# Designing a nanobody against a glutaredoxin family protein

The target, a glutaredoxin family protein from Actinomycetota: MSEGDPRVVLVSRVGCHLCDDGREVVRAVAAARGVGWSEVDVDADPELLRRFSDKVPVVLVDGVERDFGRLDAGRLTEALAGRRWWRRRRA

The starting binder, a 117-residue nanobody: EVQLVESGGGLVQPGRSLTLSCAASGSIFYIRGMGWYRQAPGKQRELVAAIQHGGRYYADSVKGRFTISRDNAKNSIYLQMNSLRPEDTALYYCARLGFTPDEYIYWGQGTQVTVSS

The target site combines hydrophobic side chains (Val9, Leu48, Phe52, Leu60), charged helix residues (Glu47, Arg51) and a C-terminal tail rich in tryptophan and arginine (Arg84 to Ala91). Numbering is sequential along each chain, without an antibody scheme. All structures and binding changes here are computed predictions, not observations.

## Design 1

Problem. The starting binder has no reliable pose, so its contacts are unknown. How does Gln52Ala + Pro101Phe, in its CDR2 and CDR3 loops, alter predicted recognition?

Solution. Predicted recognition improves greatly, and both changes carry forward. Ala52 rests against target Asp62 and Trp86, and Phe101 against target Trp85. A small side chain may make room for one tryptophan while an aromatic ring covers the other, though neither change is tested alone.

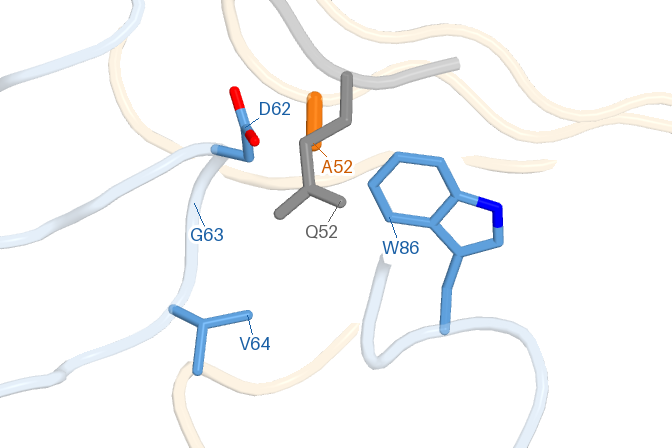
Gln52Ala near target Asp62 and Trp86, with the old side chain gray, the new one orange and target residues blue. Only one of the repeated predictions is pictured each time, with dashes for its possible hydrogen bonds; some don't hold up in repeat predictions, and the text doesn't count them.

## Design 2

Problem. Binder Arg32 in CDR1 has no stable contact, while the Gly98 backbone in CDR3 hydrogen-bonds to target Arg89. Make a call on Arg32Lys + Gly98Ala: keep, cut, or indifferent?

Solution. Cut; predicted binding worsens sharply, and no reliable pose remains. The loop may need glycine's flexibility or small size, although Lys32 could also contribute.

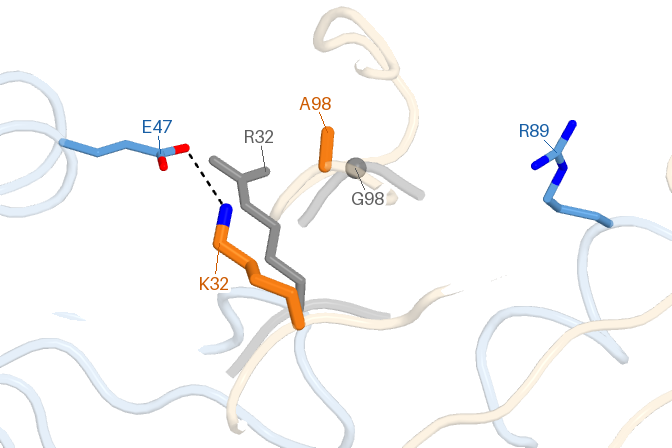
Arg32Lys + Gly98Ala with target Glu47 and Arg89.

## Design 3

Problem. Binder His53 hydrogen-bonds to the backbone of target Arg7 and Gly63 and also contacts Val9, Leu60 and Asp62. Binder Gly98 bonds to target Arg89. Gain, loss or no change from His53Asn + Gly98Leu?

Solution. A large predicted loss, with the binder's placement uncertain. A second setback involving Gly98 suggests that a side chain fits poorly there.

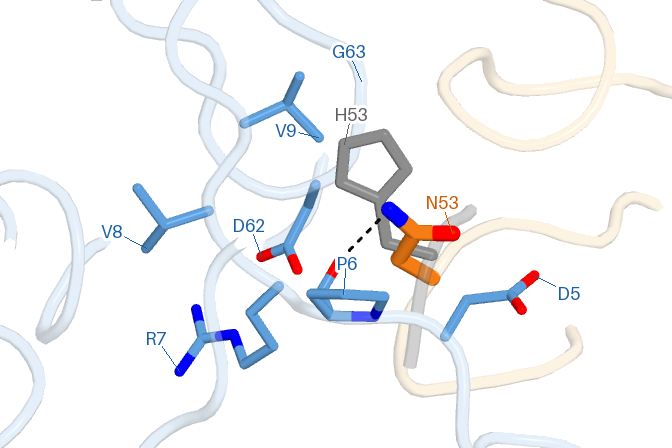
His53Asn with target Arg7, Val9, Asp62 and Gly63.

## Design 4

Problem. Binder Tyr57 in CDR2 lies against target Trp86, and Ile105 in CDR3 grazes target Arg89, Arg90 and Ala91. Would Tyr57Thr + Ile105Leu help or hurt the interaction?

Solution. It is predicted to hurt badly, leaving no convincing pose. Threonine probably cannot replace a broad ring against tryptophan, though the leucine's share is unknown.

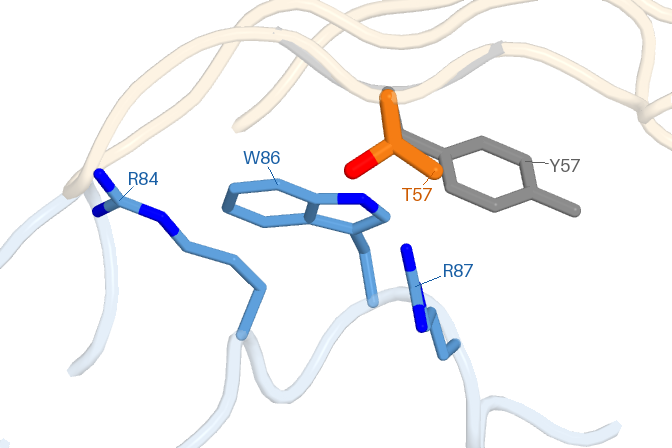
Tyr57Thr laid onto the earlier design's pose, with target Arg84, Trp86 and Arg87.

## Design 5

Problem. Binder Gly33 in CDR1 has no lasting contact, while His53 bonds to the backbone of target Arg7 and Gly63. Does Gly33Pro + His53Asn retain less predicted affinity than the best design so far?

Solution. No, it is predicted to hold more, and both changes carry forward. Pro33 sits against target Gly63 and Trp85, while Asn53 contacts target Asp5 and bonds to the Pro6 backbone. Proline may stiffen CDR1 while adding nonpolar contact. Asn53's acceptability here points toward Gly98Leu as the trouble in Design 3.

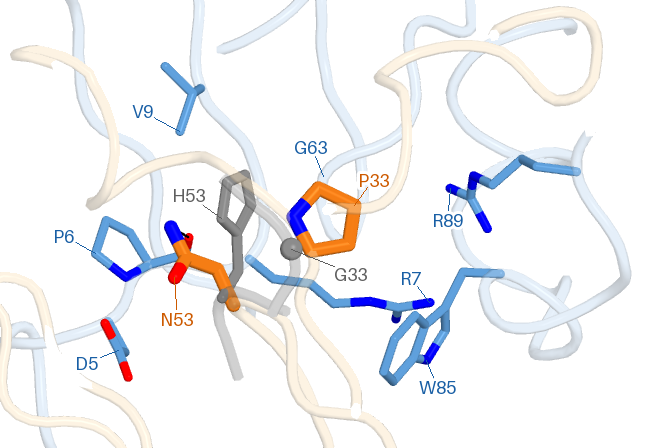
Gly33Pro + His53Asn with target Asp5, Pro6, Gly63 and Trp85.

## Design 6

Problem. Binder Tyr57 touches target Trp86. Binder Phe99 nestles against target Arg51, Phe52 and Leu60 and shares a backbone hydrogen bond with Glu65. Identify the impact of Tyr57Phe + Phe99Thr on predicted binding strength.

Solution. Predicted strength decreases steeply, and the pose becomes unreliable. Since position 57 keeps its ring, losing Phe99's hydrophobic bulk seems the likelier cause.

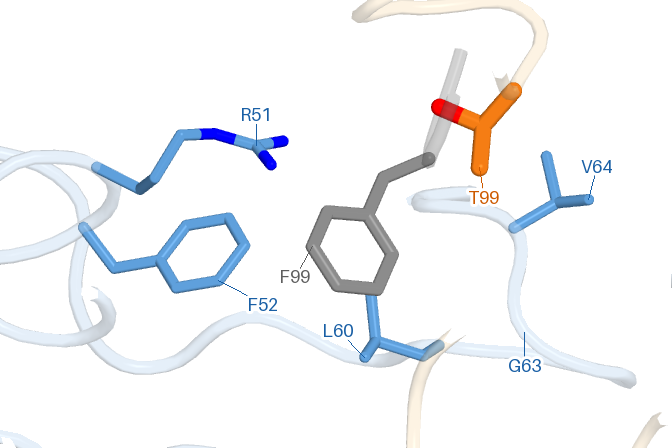
Phe99Thr with target Arg51, Phe52 and Leu60.

## Design 7

Problem. Binder Ala50 in CDR2 contacts target Trp85, and Tyr104 in CDR3 contacts target Arg90 and Ala91. How does Ala50Trp + Tyr104Phe alter recognition?

Solution. Modelled recognition worsens greatly. Trp50 reaches target Trp85 and Trp86, but Phe104 has no stable contact and binder Gly98 loses its bond to target Arg89. The bulky indole may displace the tail, or the tyrosine hydroxyl may matter.

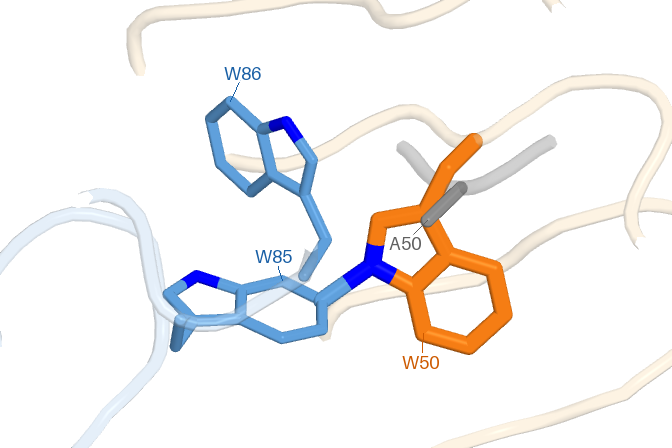
Ala50Trp with target Trp85 and Trp86.

## Design 8

Problem. In CDR2, Gly55 brushes target Trp85 and Tyr57 leans on target Trp86. Keep, cut, or indifferent on Gly55Arg + Tyr57Thr?

Solution. Cut; predicted binding is far worse. Arg55 forms a salt bridge with target Asp62 but approaches the target's positive Arg7, and Thr57 loses the tryptophan contact. Repulsion and lost aromatic packing plausibly outweigh the bridge.

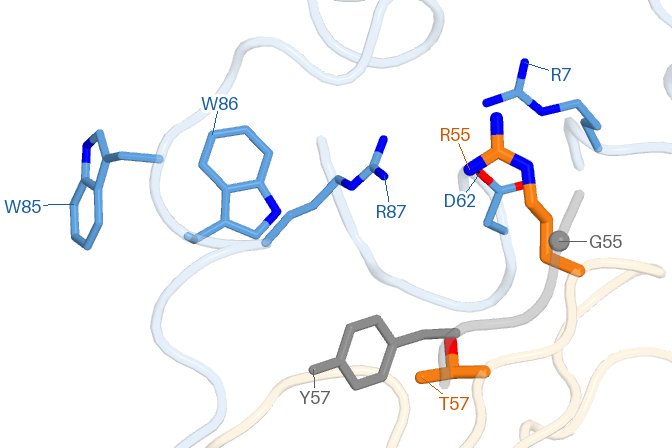
Gly55Arg + Tyr57Thr with target Arg7, Asp62, Trp85 and Trp86.

## Design 9

Problem. Binder Ile31 in CDR1 touches target Val9 and Leu60, while Phe99 covers target Arg51, Phe52 and Leu60. Gain, loss or no change from Ile31Leu + Phe99Thr?

Solution. A large predicted loss, without a dependable pose. Design 6 shares both Phe99Thr and this result, so suspicion falls on the missing ring.

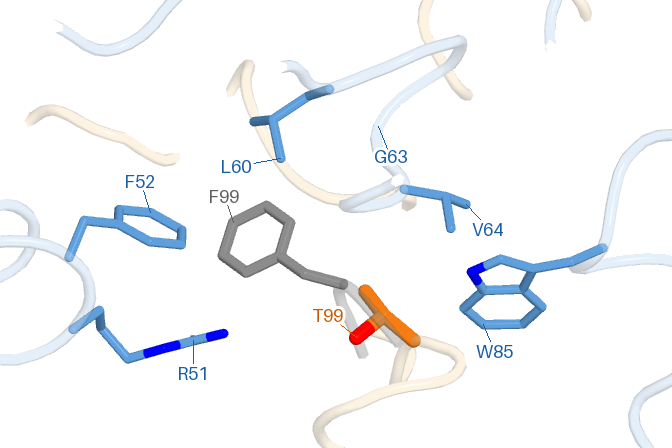
Phe99Thr with target Arg51, Phe52, Leu60 and Trp85.

## Design 10

Problem. Binder Gly54 skims target Asp5, Arg7 and Asp62, and Phe99 occupies the patch around target Phe52. Would Gly54Glu + Phe99Met help or hurt?

Solution. Hurt, by prediction. Met99 preserves the phenylalanine's contacts, Glu54 only grazes target Asp5 and Arg7, and binder Ile31 loses target Val9 and Leu60. Flexible methionine may be an imperfect substitute for the ring, or glutamate may be unwelcome near the aspartates.

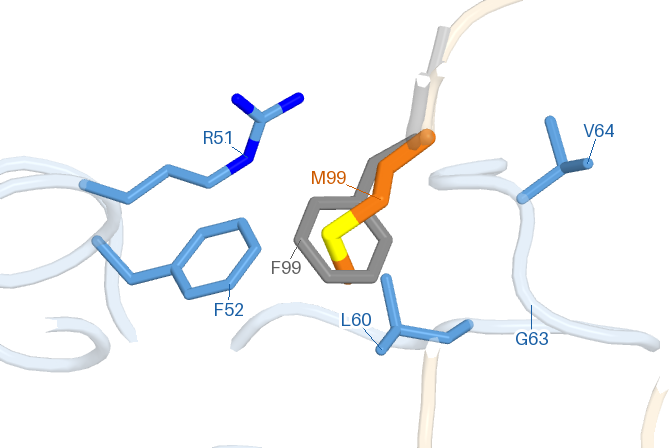
Phe99Met with target Arg51, Phe52 and Leu60.

## Design 11

Problem. Binder Ser27 in CDR1 hydrogen-bonds to target Asp45 and Glu47, and Arg56 lightly touches target Trp85. Does Ser27His + Arg56Ile retain less predicted affinity than the best design so far?

Solution. Yes, it is predicted to retain far less. His27 makes no lasting contact, while Ile56 remains peripheral. Serine's small hydroxyl probably fits the acidic pair in a way that histidine cannot.

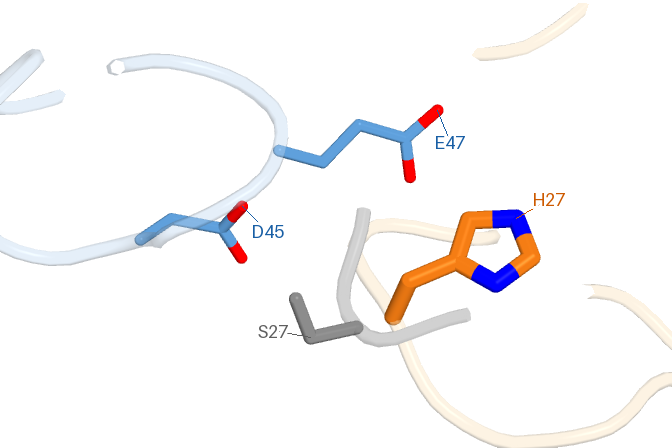
Ser27His with target Asp45 and Glu47.

## Design 12

Problem. Binder Gly55 brushes target Trp85. Binder Ile105 lies along target Arg89 and pairs backbones with Arg90. Identify the impact of Gly55Val + Ile105Glu on predicted binding strength.

Solution. Computed strength decreases greatly. Val55 contacts target Arg7 and Asp62, and Glu105 forms a salt bridge with target Arg89 but loses the backbone bond. Charge pairing may be a poor trade for that fit, and valine may strain CDR2.

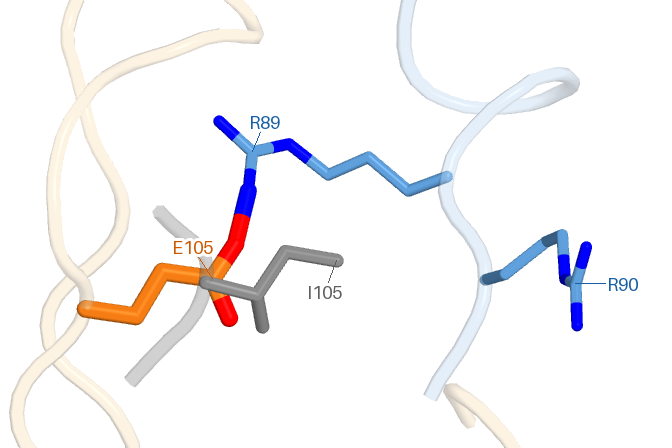
Ile105Glu with target Arg89 and Arg90.

## Design 13

Problem. Binder Pro33 meets target Gly63 and Trp85, and Ile105 holds target Arg89 and Arg90. How does Pro33Leu + Ile105Val alter recognition?

Solution. Predicted recognition worsens. Leu33 keeps only the tryptophan contact, and Val105 scarcely reaches the arginines. Both replacements are nonpolar, so shape and reach seem to matter beyond hydrophobicity.

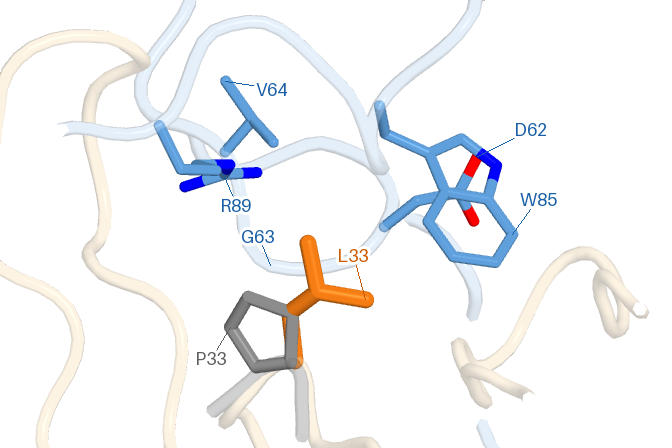
Pro33Leu with target Gly63 and Trp85.

## Design 14

Problem. In CDR3, Leu97 rests on target Arg89 and Thr100 on target Glu65. Make a call on Leu97Asp + Thr100Trp: keep, cut, or indifferent?

Solution. Cut; predicted binding worsens sharply. Asp97 adds a salt bridge to target Arg89, and Trp100 touches target Glu65 and Arg66. However, binder Gly98 and Ser27 lose their bonds to target Arg89 and Glu47, respectively, suggesting that the local gains disturb the wider fit.

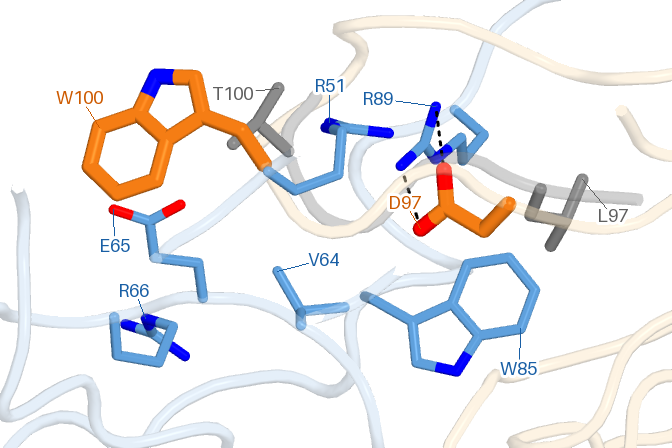
Leu97Asp + Thr100Trp with target Glu65, Arg66 and Arg89.

## Design 15

Problem. Binder Tyr30 touches target Val40. Binder Glu103 forms a salt bridge with target Arg51 and pairs backbones with Arg90. Gain, loss or no change from Tyr30Trp + Glu103Tyr?

Solution. A large predicted loss, and the pose shifts. Trp30 contacts target Val9 and Val40, but Tyr103 merely grazes target Arg88. The glutamate probably anchors CDR3 to helix and tail at once, though the larger Trp30 could also move the binder.

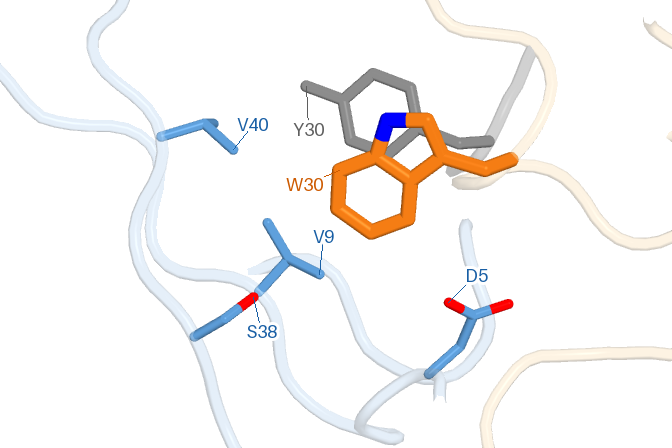
Tyr30Trp with target Val9 and Val40.

## Design 16

Problem. Binder Ile31 contacts target Val9 and Leu60, and Arg32 now forms a salt bridge with target Glu47. Would Ile31Leu + Arg32Tyr help or hurt?

Solution. It is predicted to help, and both changes carry forward. Leu31 keeps the same partners, Tyr32 has no stable contact, and the binder's Thr100 backbone gains a bond to target Arg89. Leucine may fit better, but the contacts do not clearly explain the gain.

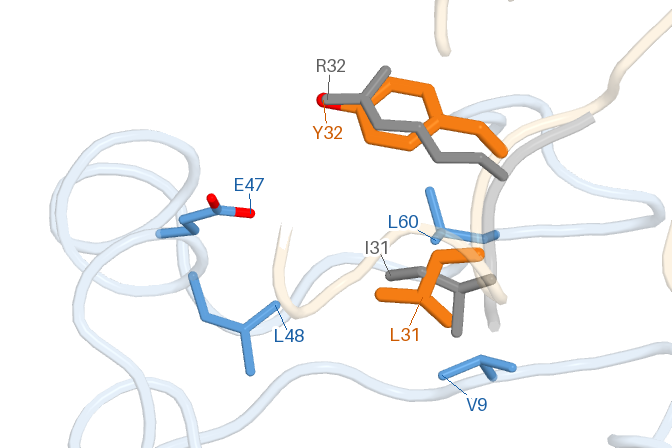
Ile31Leu + Arg32Tyr with target Val9, Glu47 and Leu60.

## Design 17

Problem. Binder Phe99 covers target Arg51, Phe52 and Leu60, while Phe101 sits among target Val64, Trp85 and Arg87 to Arg89. Does Phe99Thr + Phe101Asp retain less predicted affinity than the best design so far?

Solution. Yes, it is expected to retain less. This time Thr99 has a defined pose, hydrogen-bonding to target Arg51 and Glu65 and touching Leu60, but missing Phe52. Asp101 makes only a salt bridge with target Arg88. These polar contacts apparently fail to repay the lost aromatic packing.

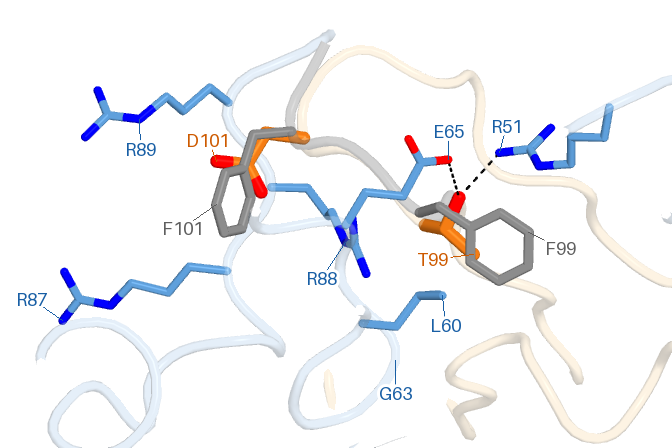
Phe99Thr + Phe101Asp with target Arg51, Leu60, Glu65 and Arg88.

## Design 18

Problem. Binder Leu31 touches target Val9 and Leu60, and Leu97 touches target Trp86 and Arg89. Identify the impact of Leu31Ile + Leu97Thr on predicted binding strength.

Solution. Predicted strength decreases greatly, and the binder shifts. Ile31 trades target Leu60 for Leu48, while Thr97 contacts only target Trp85. Together with Design 14, this suggests that short polar residues suit position 97 poorly, although reverting position 31 may contribute.

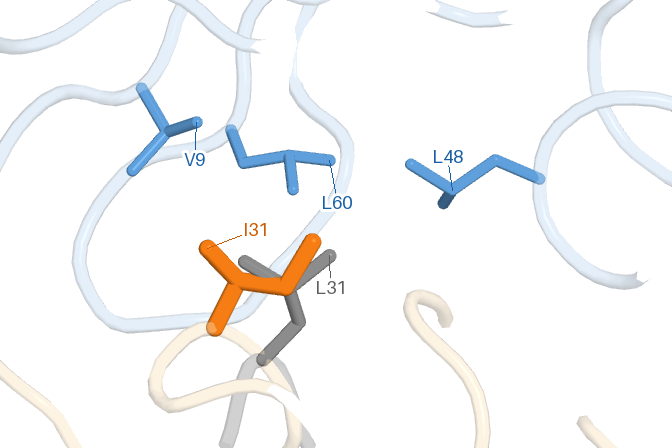
Leu31Ile with target Val9, Leu48 and Leu60.

## Design 19

Problem. Binder Ile28 in CDR1 contacts target Glu47 and Leu48, its backbone bonding to the glutamate. Binder Phe99 covers target Arg51, Phe52 and Leu60. How does Ile28Thr + Phe99Ser alter recognition?

Solution. Predicted recognition worsens greatly. Thr28 keeps only target Leu48. Ser99 hydrogen-bonds to target Arg51 and keeps the Glu65 backbone bond, but loses the packing. Binder Glu103 and Ile105 also lose their bonds to target Arg90, so removing hydrophobic bulk may loosen the rest of CDR3.

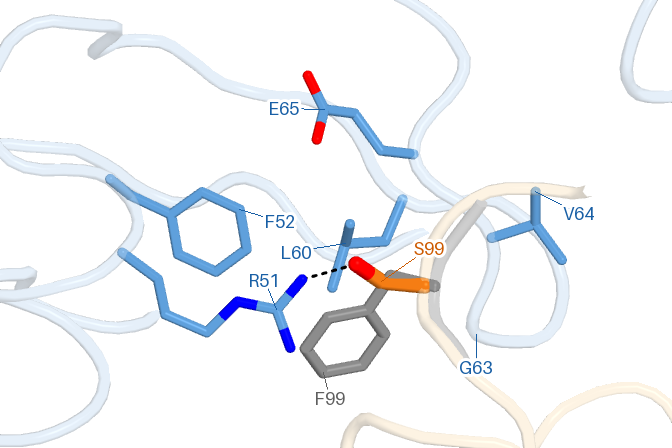
Phe99Ser with target Arg51, Phe52, Leu60 and Glu65.

## What this target wants from a binder

The overall best is Design 16, which carries Ile31Leu + Arg32Tyr + Gly33Pro + Gln52Ala + His53Asn + Pro101Phe. It has a confidently modelled interface and is predicted to bind far better than the start.

Its sequence: EVQLVESGGGLVQPGRSLTLSCAASGSIFYLYPMGWYRQAPGKQRELVAAIANGGRYYADSVKGRFTISRDNAKNSIYLQMNSLRPEDTALYYCARLGFTFDEYIYWGQGTQVTVSS

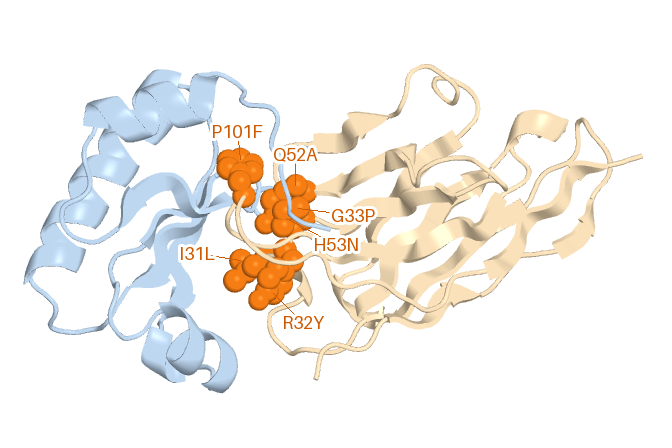
The final complex, with the target pale blue, the binder pale orange and side chains that differ from the start as orange spheres.

The predictions favor a CDR3 that joins the target's hydrophobic patch to its tail. That means phenylalanine at binder position 99 against target Arg51, Phe52 and Leu60, and another at 101 against target Trp85 and the tail arginines. Nonpolar Leu97 and Ile105 flank target Arg89, Gly98 offers it a backbone bond, and acidic Glu103 pairs with target Arg51. Backbone bonds to target Glu65 and Arg90 complete the grip.

In CDR1, they favor a small hydroxyl at 27 for target Asp45 and Glu47, aliphatic Ile28 and Leu31 for target Leu48, Val9 and Leu60, and proline at 33. In CDR2, they favor small residues at 50 and 52 beside target Trp85, glycines at 54 and 55, and an aromatic ring at 57 against target Trp86.

They disfavor adding bulk at the small positions and trading nonpolar packing for charge: although the tail is rich in arginine, every design that gives it a new acidic partner fares worse. Because the changes come in pairs, each single-position preference remains an inference.